The target is a histidine kinase from Nostoc: MTSDIKPIFAILTDEGSAIDWNRLLTEILNAFDCSTGSIHTLDQDSQLLHLKAYQGIPELLLPKMTLIPIGKGMAGVAAERKRPVQICNLQTDESGVARPSAKETKVEGSIAVPLMLNGRLHGILGIAKPVPYEFTPQEEETLIEIGEAISWKIVS

The starting design was a 91-residue minibinder: ETAEEKREKLIEKFFKSLEKDGKVDAETSKEFLEVASIFIDDEDLEKFVKKNAKKDDDSLNLDEFKELFRKFIENGNPGKFFFFVKFYFGN

Structure prediction before any mutation:
């Protein structure tokens, strides 16, 4: 986790500006070396997750993901559980080296991270790599912290 | 449950989100293959549809749709298709 996350927090702590959602997502993707991602924010009244930014997602899919109910897909499950959820096609050998399973379809490694502040859900962040990948506990923790900062900016 | 069975279930879920009267037209099928980075020539798709679809409408039922994906899945990035389905559309 030596990737530079300073640009992310510079965006999120700038009191004079509304969030530039696309730039924020781009900086997150760069920091975690990911090619695909999305940010949804929760409408508290409808309990639907509303798309705010996306990158690396074909335009044909957007009508199907602009509004996500809690519990739908792994993104909606992460929102429902209020904890990160990963898609991972890796098996770890005795040395701790993660390797693609010989019998699994090679799904892009991804993580859905709920945007949490004070126990309350404000959205979901999804990021993915173009290969199978398992996000480390340290990467997950940093993503949770980013999610908290995003949530703070949403409510402030 | 095997990797193949999981993959087939995801393809079925995706088909059901698209179908009308149990079928998906060839253009819609091509668009979604391209979403998953599965690129085929119009000529190859037309040949497949003529060989495999009922002769009256160039639309594919579920089994024909699965065969289209199987035939062409190695030409693209099936991992990207399955990521999108699992991440955003799964139940």
């Amino acid at each position: 986790m030596t990737s530079d996350i300073k640009p992310i927090f510079a965006i999120l702590t700038d009191e004079g500006s509304a969030i530039d959602w696309n730039r924020l997502l781009t900086e997150i993707l760069n920091a975690f070396d990911c090619s695909t991602g999305s940010i949804h924010t929760l409408d508290q009244d409808s309990q639907l997750l509303h798309l705010k930014a996306y990158q690396g997602i074909p335009e044909l899919l957007l009508p199907k993901m602009t509004l996500i109910p809690i519990g739908k897909g792994m993104a909606g499950v992460a929102a429902e559980r209020k904890r990160p959820v990963q898609i991972c096609n890796l098996q770890t050998d005795e040395s701790g080296v993660a390797r693609p399973s010989a019998k699994e379809t090679k799904v892009e490694g991804s993580i859905a991270v709920p945007l949490m502040l004070n126990g309350r859900l404000h959205g979901i962040l999804g990021i993915a790599k173009p290969v199978p990948y398992e996000f480390t506990p340290q990467e997950e923790e940093t993503l949770i912290e980013i999610g908290e900062a995003i949530s703070w900016k949403i409510v402030s | 449950e095997t990797a193949e069975e999981k993959r087939e279930k995801l393809i079925e879920k995706f088909f059901k989100s698209l179908e009308k009267d149990g079928k998906v037209d060839a253009e819609t099928s091509k668009e979604f293959l391209e979403v998953a980075s599965i690129f085929i020539d119009d000529e190859d798709l037309e040949k497949f549809v003529k060989k495999n679809a009922k002769k009256d409408d160039d639309s594919l039922n579920l089994d024909e749709f699965k065969e289209l994906f199987r035939k062409f899945i190695e030409n693209g990035n099936p991992g990207k298709f399955f990521f999108f389905v699992k991440f955003y559309f799964g139940n």

All structures and binding effects described here were computed rather than measured.

## Mutant 1: F82->K + F89->Y

In the starting binder, F82 rested on target T105, and F89 on target L61 and K64. With both substitutions in place, predicted binding fell, and the starting design remained the running best. No reliable pose emerged. Either site may prefer a less polar side chain, but the two effects could not be separated.

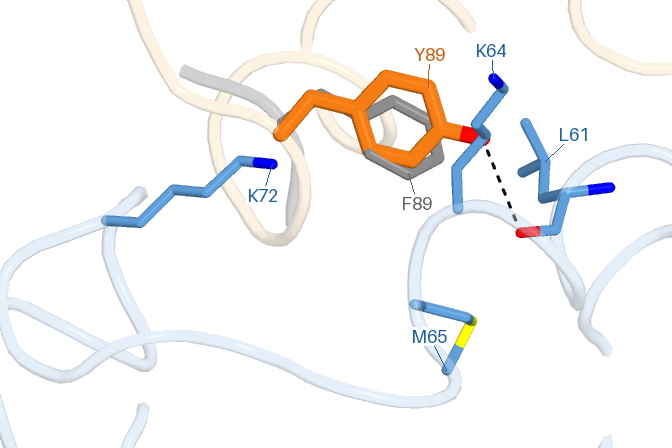
F89->Y beside target L61, K64 and M65, with the old side chain gray, the new one orange and target residues blue. The close-ups each come from a single predicted structure, whose polar contacts are dashed; a bond that most other predictions lack is treated as absent in the text.

## Mutant 2: Y88->W

Binder Y88 hydrogen-bonded to target S38 and packed against S38, I57, M65 and I68. The substitution was flagged for a large predicted affinity loss and dropped. The mutant could not be placed with confidence. Tryptophan is bulkier and lacks the hydroxyl, so it probably suited neither the space nor the bond to S38.

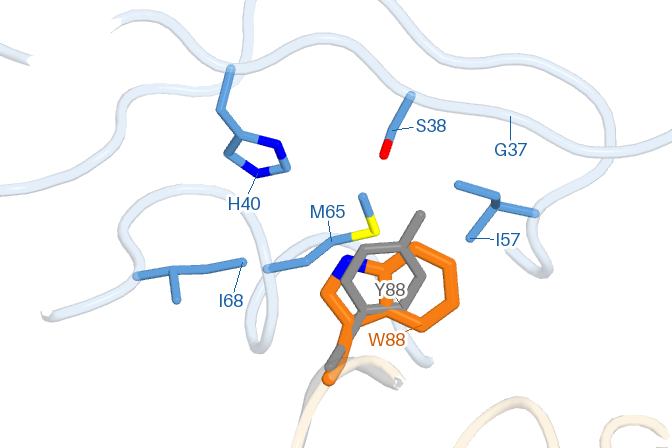
Y88->W among target S38, H40, I57, M65 and I68.

## Mutant 3: F32->I + V35->I

In the binder's second helix, F32 had no steady target contact, while V35 lay against target P58 and L61. For this mutant, expected binding was on par with the running best's, and it was not kept. I35 touched the same partners and I32 grazed target L60, suggesting that this patch tolerated modest hydrophobic exchanges.

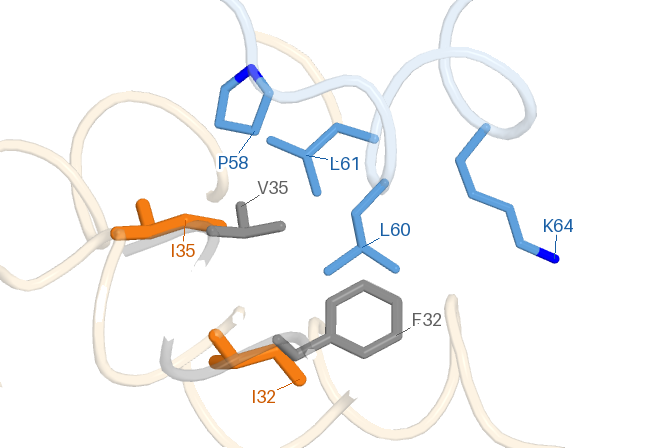
F32->I + V35->I near target P58, L60 and L61.

## Mutant 4: K80->R + F82->M

In the binder's fifth helix, K80 leaned on target E108 and F82 on target T105. Upon substitution, the complex was predicted to form more readily, making this the running best.

R80 formed a salt bridge with target E108 and hydrogen bonds to T36 and the G56 backbone, while M82 kept the T105 contact. Arginine's broad, charged tip can engage several partners at once, a plausible source of the gain, although neither substitution was tested alone.

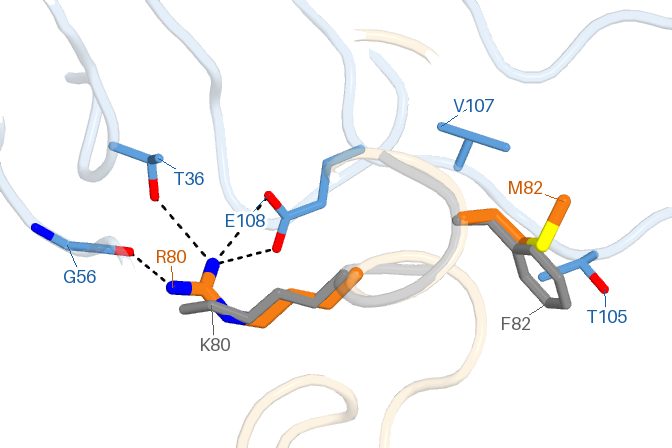
K80->R + F82->M with target T36, G56, T105 and E108.

## Mutant 5: T28->S + F89->P

Binder T28 only brushed target L60, whereas F89 now packed against target L61, K64 and M65. The pair severely compromised predicted affinity and was discarded. There was no dependable pose to inspect. Proline removes the aromatic ring and constrains the backbone, so it was the likelier cause.

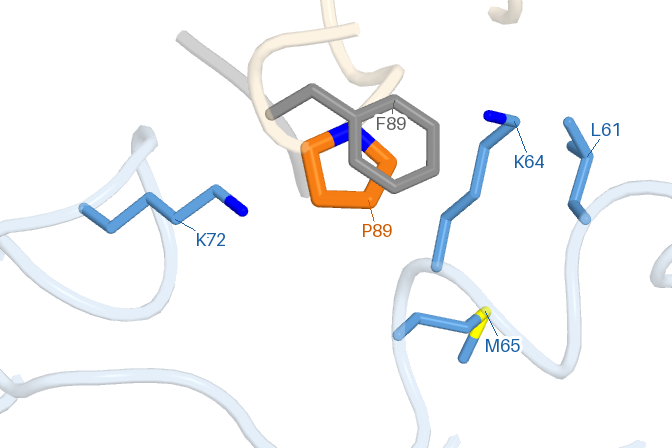
F89->P laid onto the earlier design's pose, near target L61, K64 and M65.

## Mutant 6: F14->Y + R80->Q

Binder F14, in the first helix, touched target L61 and K64, and R80 bonded to target T36, G56 and E108. Introduced together, the substitutions gave a much poorer computed affinity and were not retained. The binding pose was uncertain. Neutral glutamine cannot form a salt bridge, and tyrosine's hydroxyl may also have been unwelcome beside a leucine.

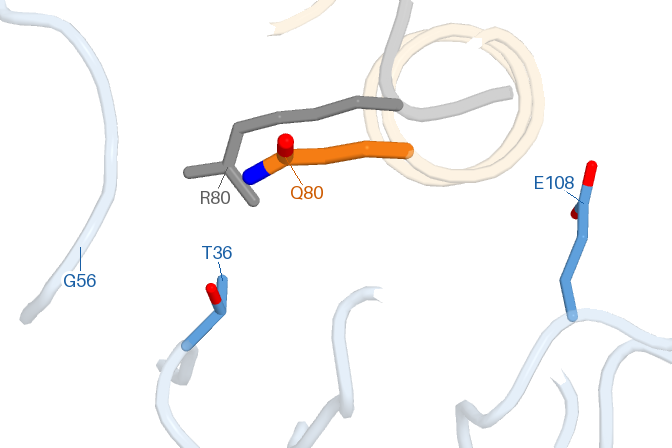
R80->Q with target T36, G56 and E108.

## Mutant 7: K6->E + L18->F + F39->Y + N77->R

In the binder's first helix, K6 grazed target E104 and L18 packed against target L60. In its loops, F39 had no steady partner and N77 lightly touched target K106, E108 and P130. With all four substitutions in place, predicted binding rose, and this became the running best.

R77 formed a salt bridge with target E108, and the larger F18 spanned target L60 and K64. Y39 stayed off the interface. The new contacts may have outweighed the like charges of binder E6 and target E104, and the loss of R80's bond to target G56.

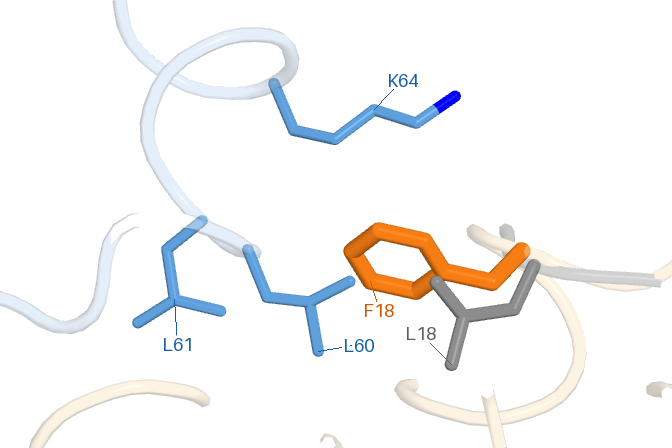
L18->F near target L60, L61 and K64, with the old binder laid onto the new pose.

## Mutant 8: R7->L

R7, in the binder's first helix, made no lasting contact with the target. The substitution registered as a predicted affinity gain and joined the running best. L7 made no steady contact either, though binder F14 now reached target L60. Direct contacts did not explain the gain; leucine may have helped settle the helix.

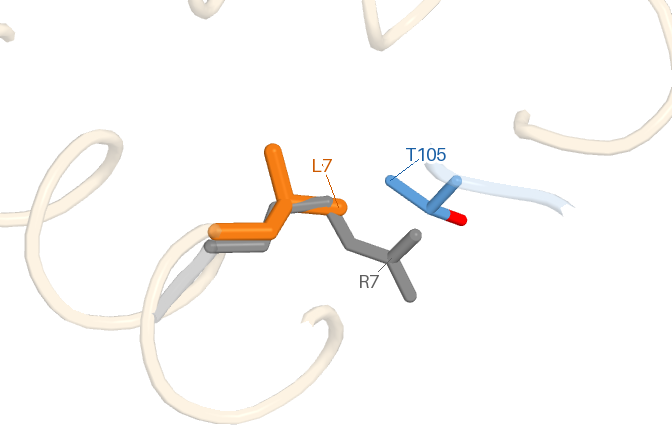
R7->L with target T105.

## Mutant 9: F18->L + E31->D + R77->K + F87->Q

Binder F18 touched target L60 and K64, E31 touched L60, and R77 paired with target E108. Binder F87 made backbone hydrogen bonds with target M74 and A75 and nestled among those residues, S110, I111, A112 and G126. Expected binding was far weaker than the running best's, so the mutant was dropped.

No trustworthy pose was found. Putting polar glutamine in F87's largely nonpolar site was a likely cost, but the other substitutions could have contributed.

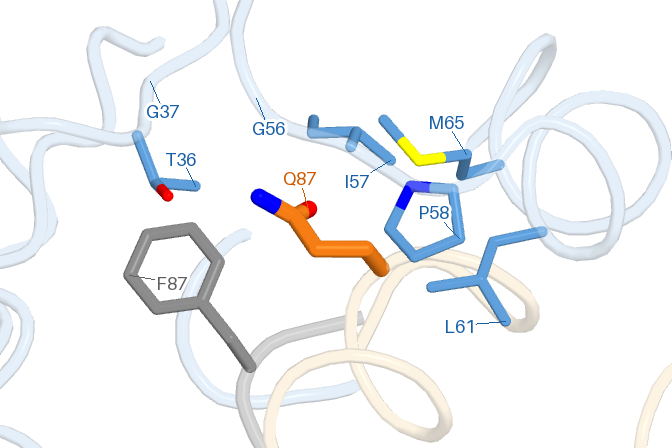
F87->Q laid onto the earlier design's pose, with target T36, I57, P58, L61 and M65.

## Mutant 10: E31->L

E31, in the binder's second helix, rested against target L60. After the substitution, the complex was predicted to form about as readily, and E31 stayed. L31 made the same contact, suggesting that glutamate's carbon stem already supplied what packing was available.

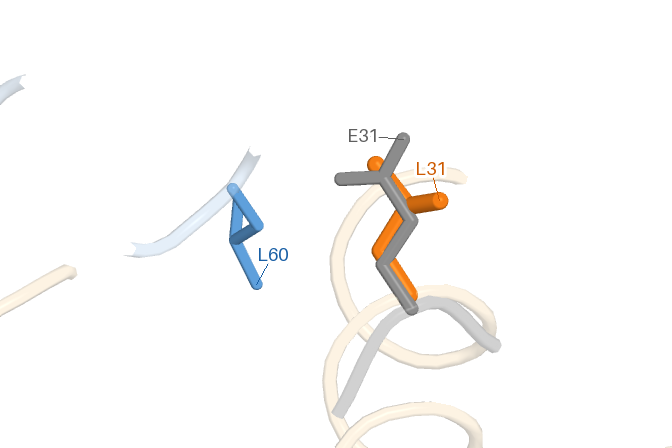
E31->L beside target L60.

## Mutant 11: P78->D

P78 began the binder's fifth helix and had no steady target contact. The substitution sharply reduced predicted affinity and was rejected.

D78 only skimmed target K106, but its neighbors shifted. Binder R77 lost its salt bridge to target E108, G79 and R80 lost their backbone hydrogen bonds to it, and G79 bonded to target K106 instead. Proline's rigidity may have held this segment in register, and aspartate may also have repelled E108.

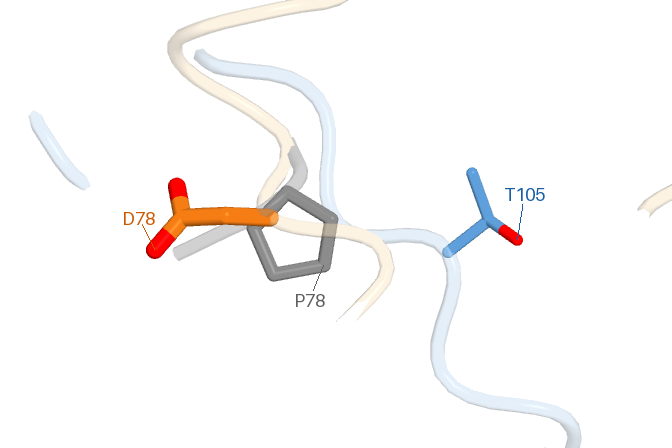
P78->D with target T105.

## Mutant 12: S17->A

S17, in the binder's first helix, made a backbone hydrogen bond to target K64. Introducing alanine conserved the computed affinity, and the running best was unchanged. The bond survived, although binder F14 lost touch with target L60. The serine hydroxyl appeared dispensable.

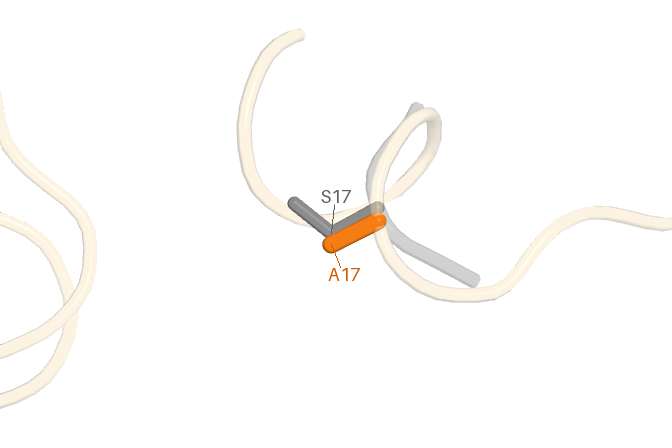
S17->A, with no target residue close enough to be drawn.

## Mutant 13: G79->R + F83->N

Binder G79 bonded backbone to backbone with target E108, and F83 packed against target T36, S110 and A128. With both replaced, predicted binding fell steeply, and neither substitution was kept.

R79 lay against target T105, K106 and V107 without the E108 bond, and binder R80 lost its own backbone bond to E108. N83 traded the ring's packing for a hydrogen bond to target S110. The new contacts apparently could not repay those lost.

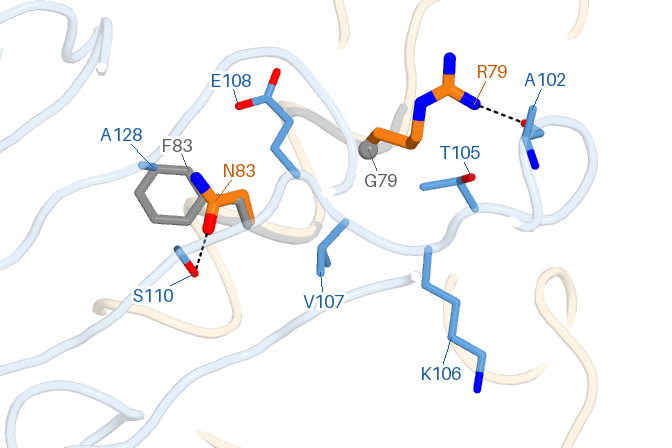
G79->R + F83->N among target T105, K106, V107, E108, S110 and A128.

## Mutant 14: L7->K

Binder L7 had no consistent partner on the target. Lysine was flagged for a predicted affinity loss, so leucine stayed. K7 scarcely reached target T105, and binder F14 lost its contact with target L60, though that same loss had been harmless in mutant 12. Since leucine outperformed both arginine and lysine, this position probably preferred a hydrophobic side chain to a positive one.

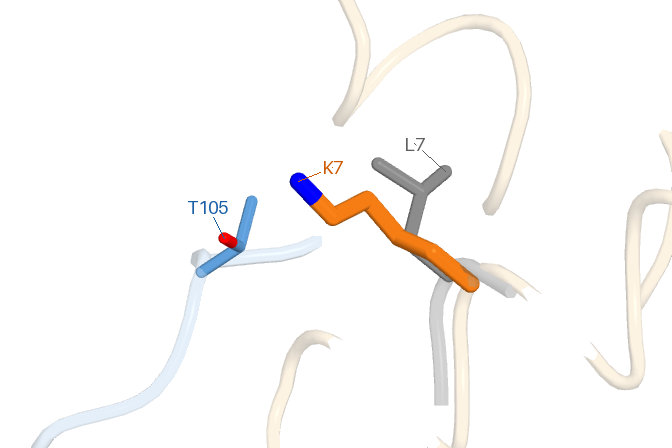
L7->K with target T105.

## Mutant 15: F14->L + S17->M

Binder F14 packed against target L60 and L61, and S17 held its backbone bond to target K64. For this mutant, expected binding was stronger than the running best's, and both substitutions were carried forward.

L14 only grazed target L61, while M17 kept the bond and added packing against K64. Binder F89 also gained contact with target M65. Methionine may have reached lysine's carbon stem where serine and alanine were too short, but its effect was not isolated.

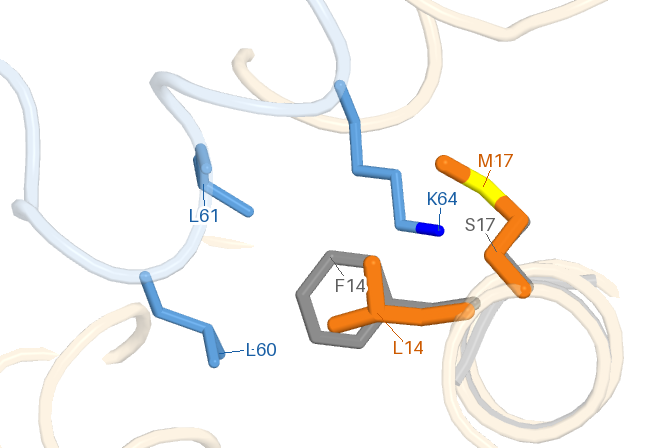
F14->L + S17->M near target L60, L61 and K64.

## The final design and what the predictions favored

Mutant 15 was the overall best, with far better predicted binding than the start. It carried K6->E + R7->L + F14->L + S17->M + L18->F + F39->Y + N77->R + K80->R + F82->M.

Its sequence was: ETAEEELEKLIEKLFKMFEKDGKVDAETSKEFLEVASIYIDDEDLEKFVKKNAKKDDDSLNLDEFKELFRKFIENGRPGRFMFFVKFYFGN

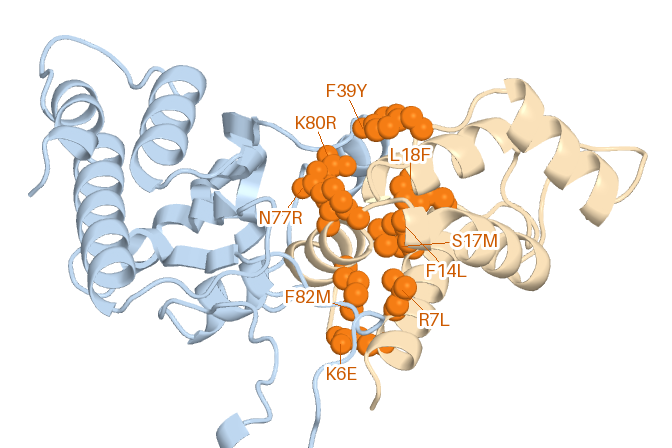
The final complex, with the target pale blue, the binder pale orange and side chains that differ from the start as orange spheres.

The predictions favored an interface built on the aromatic residues of the binder's fifth helix: phenylalanine at 83, 84, 87 and 89, and tyrosine at 88 to bond with target S38. Of these, only Y88 was tested alone, and F84 was never varied.

Facing target E108, they favored binder arginines at 77 and 80, with P78 and G79 between them, apparently preserving the backbone bonds. Around target P58, L60, L61 and K64, they favored hydrophobic cover from binder M17, F18 and V35, while extra hydrophobicity at 31 added nothing evident. Binder M82 suited target T105, and leucine was preferred at 7 despite making no steady contact.

The predictions argued against tryptophan at binder position 88, aspartate at 78 and positive charge at 7. Less certainly, because these came in combinations, they also disfavored polar replacements for the interface phenylalanines, proline at 89, a bulky residue at 79 and loss of the charge at 80.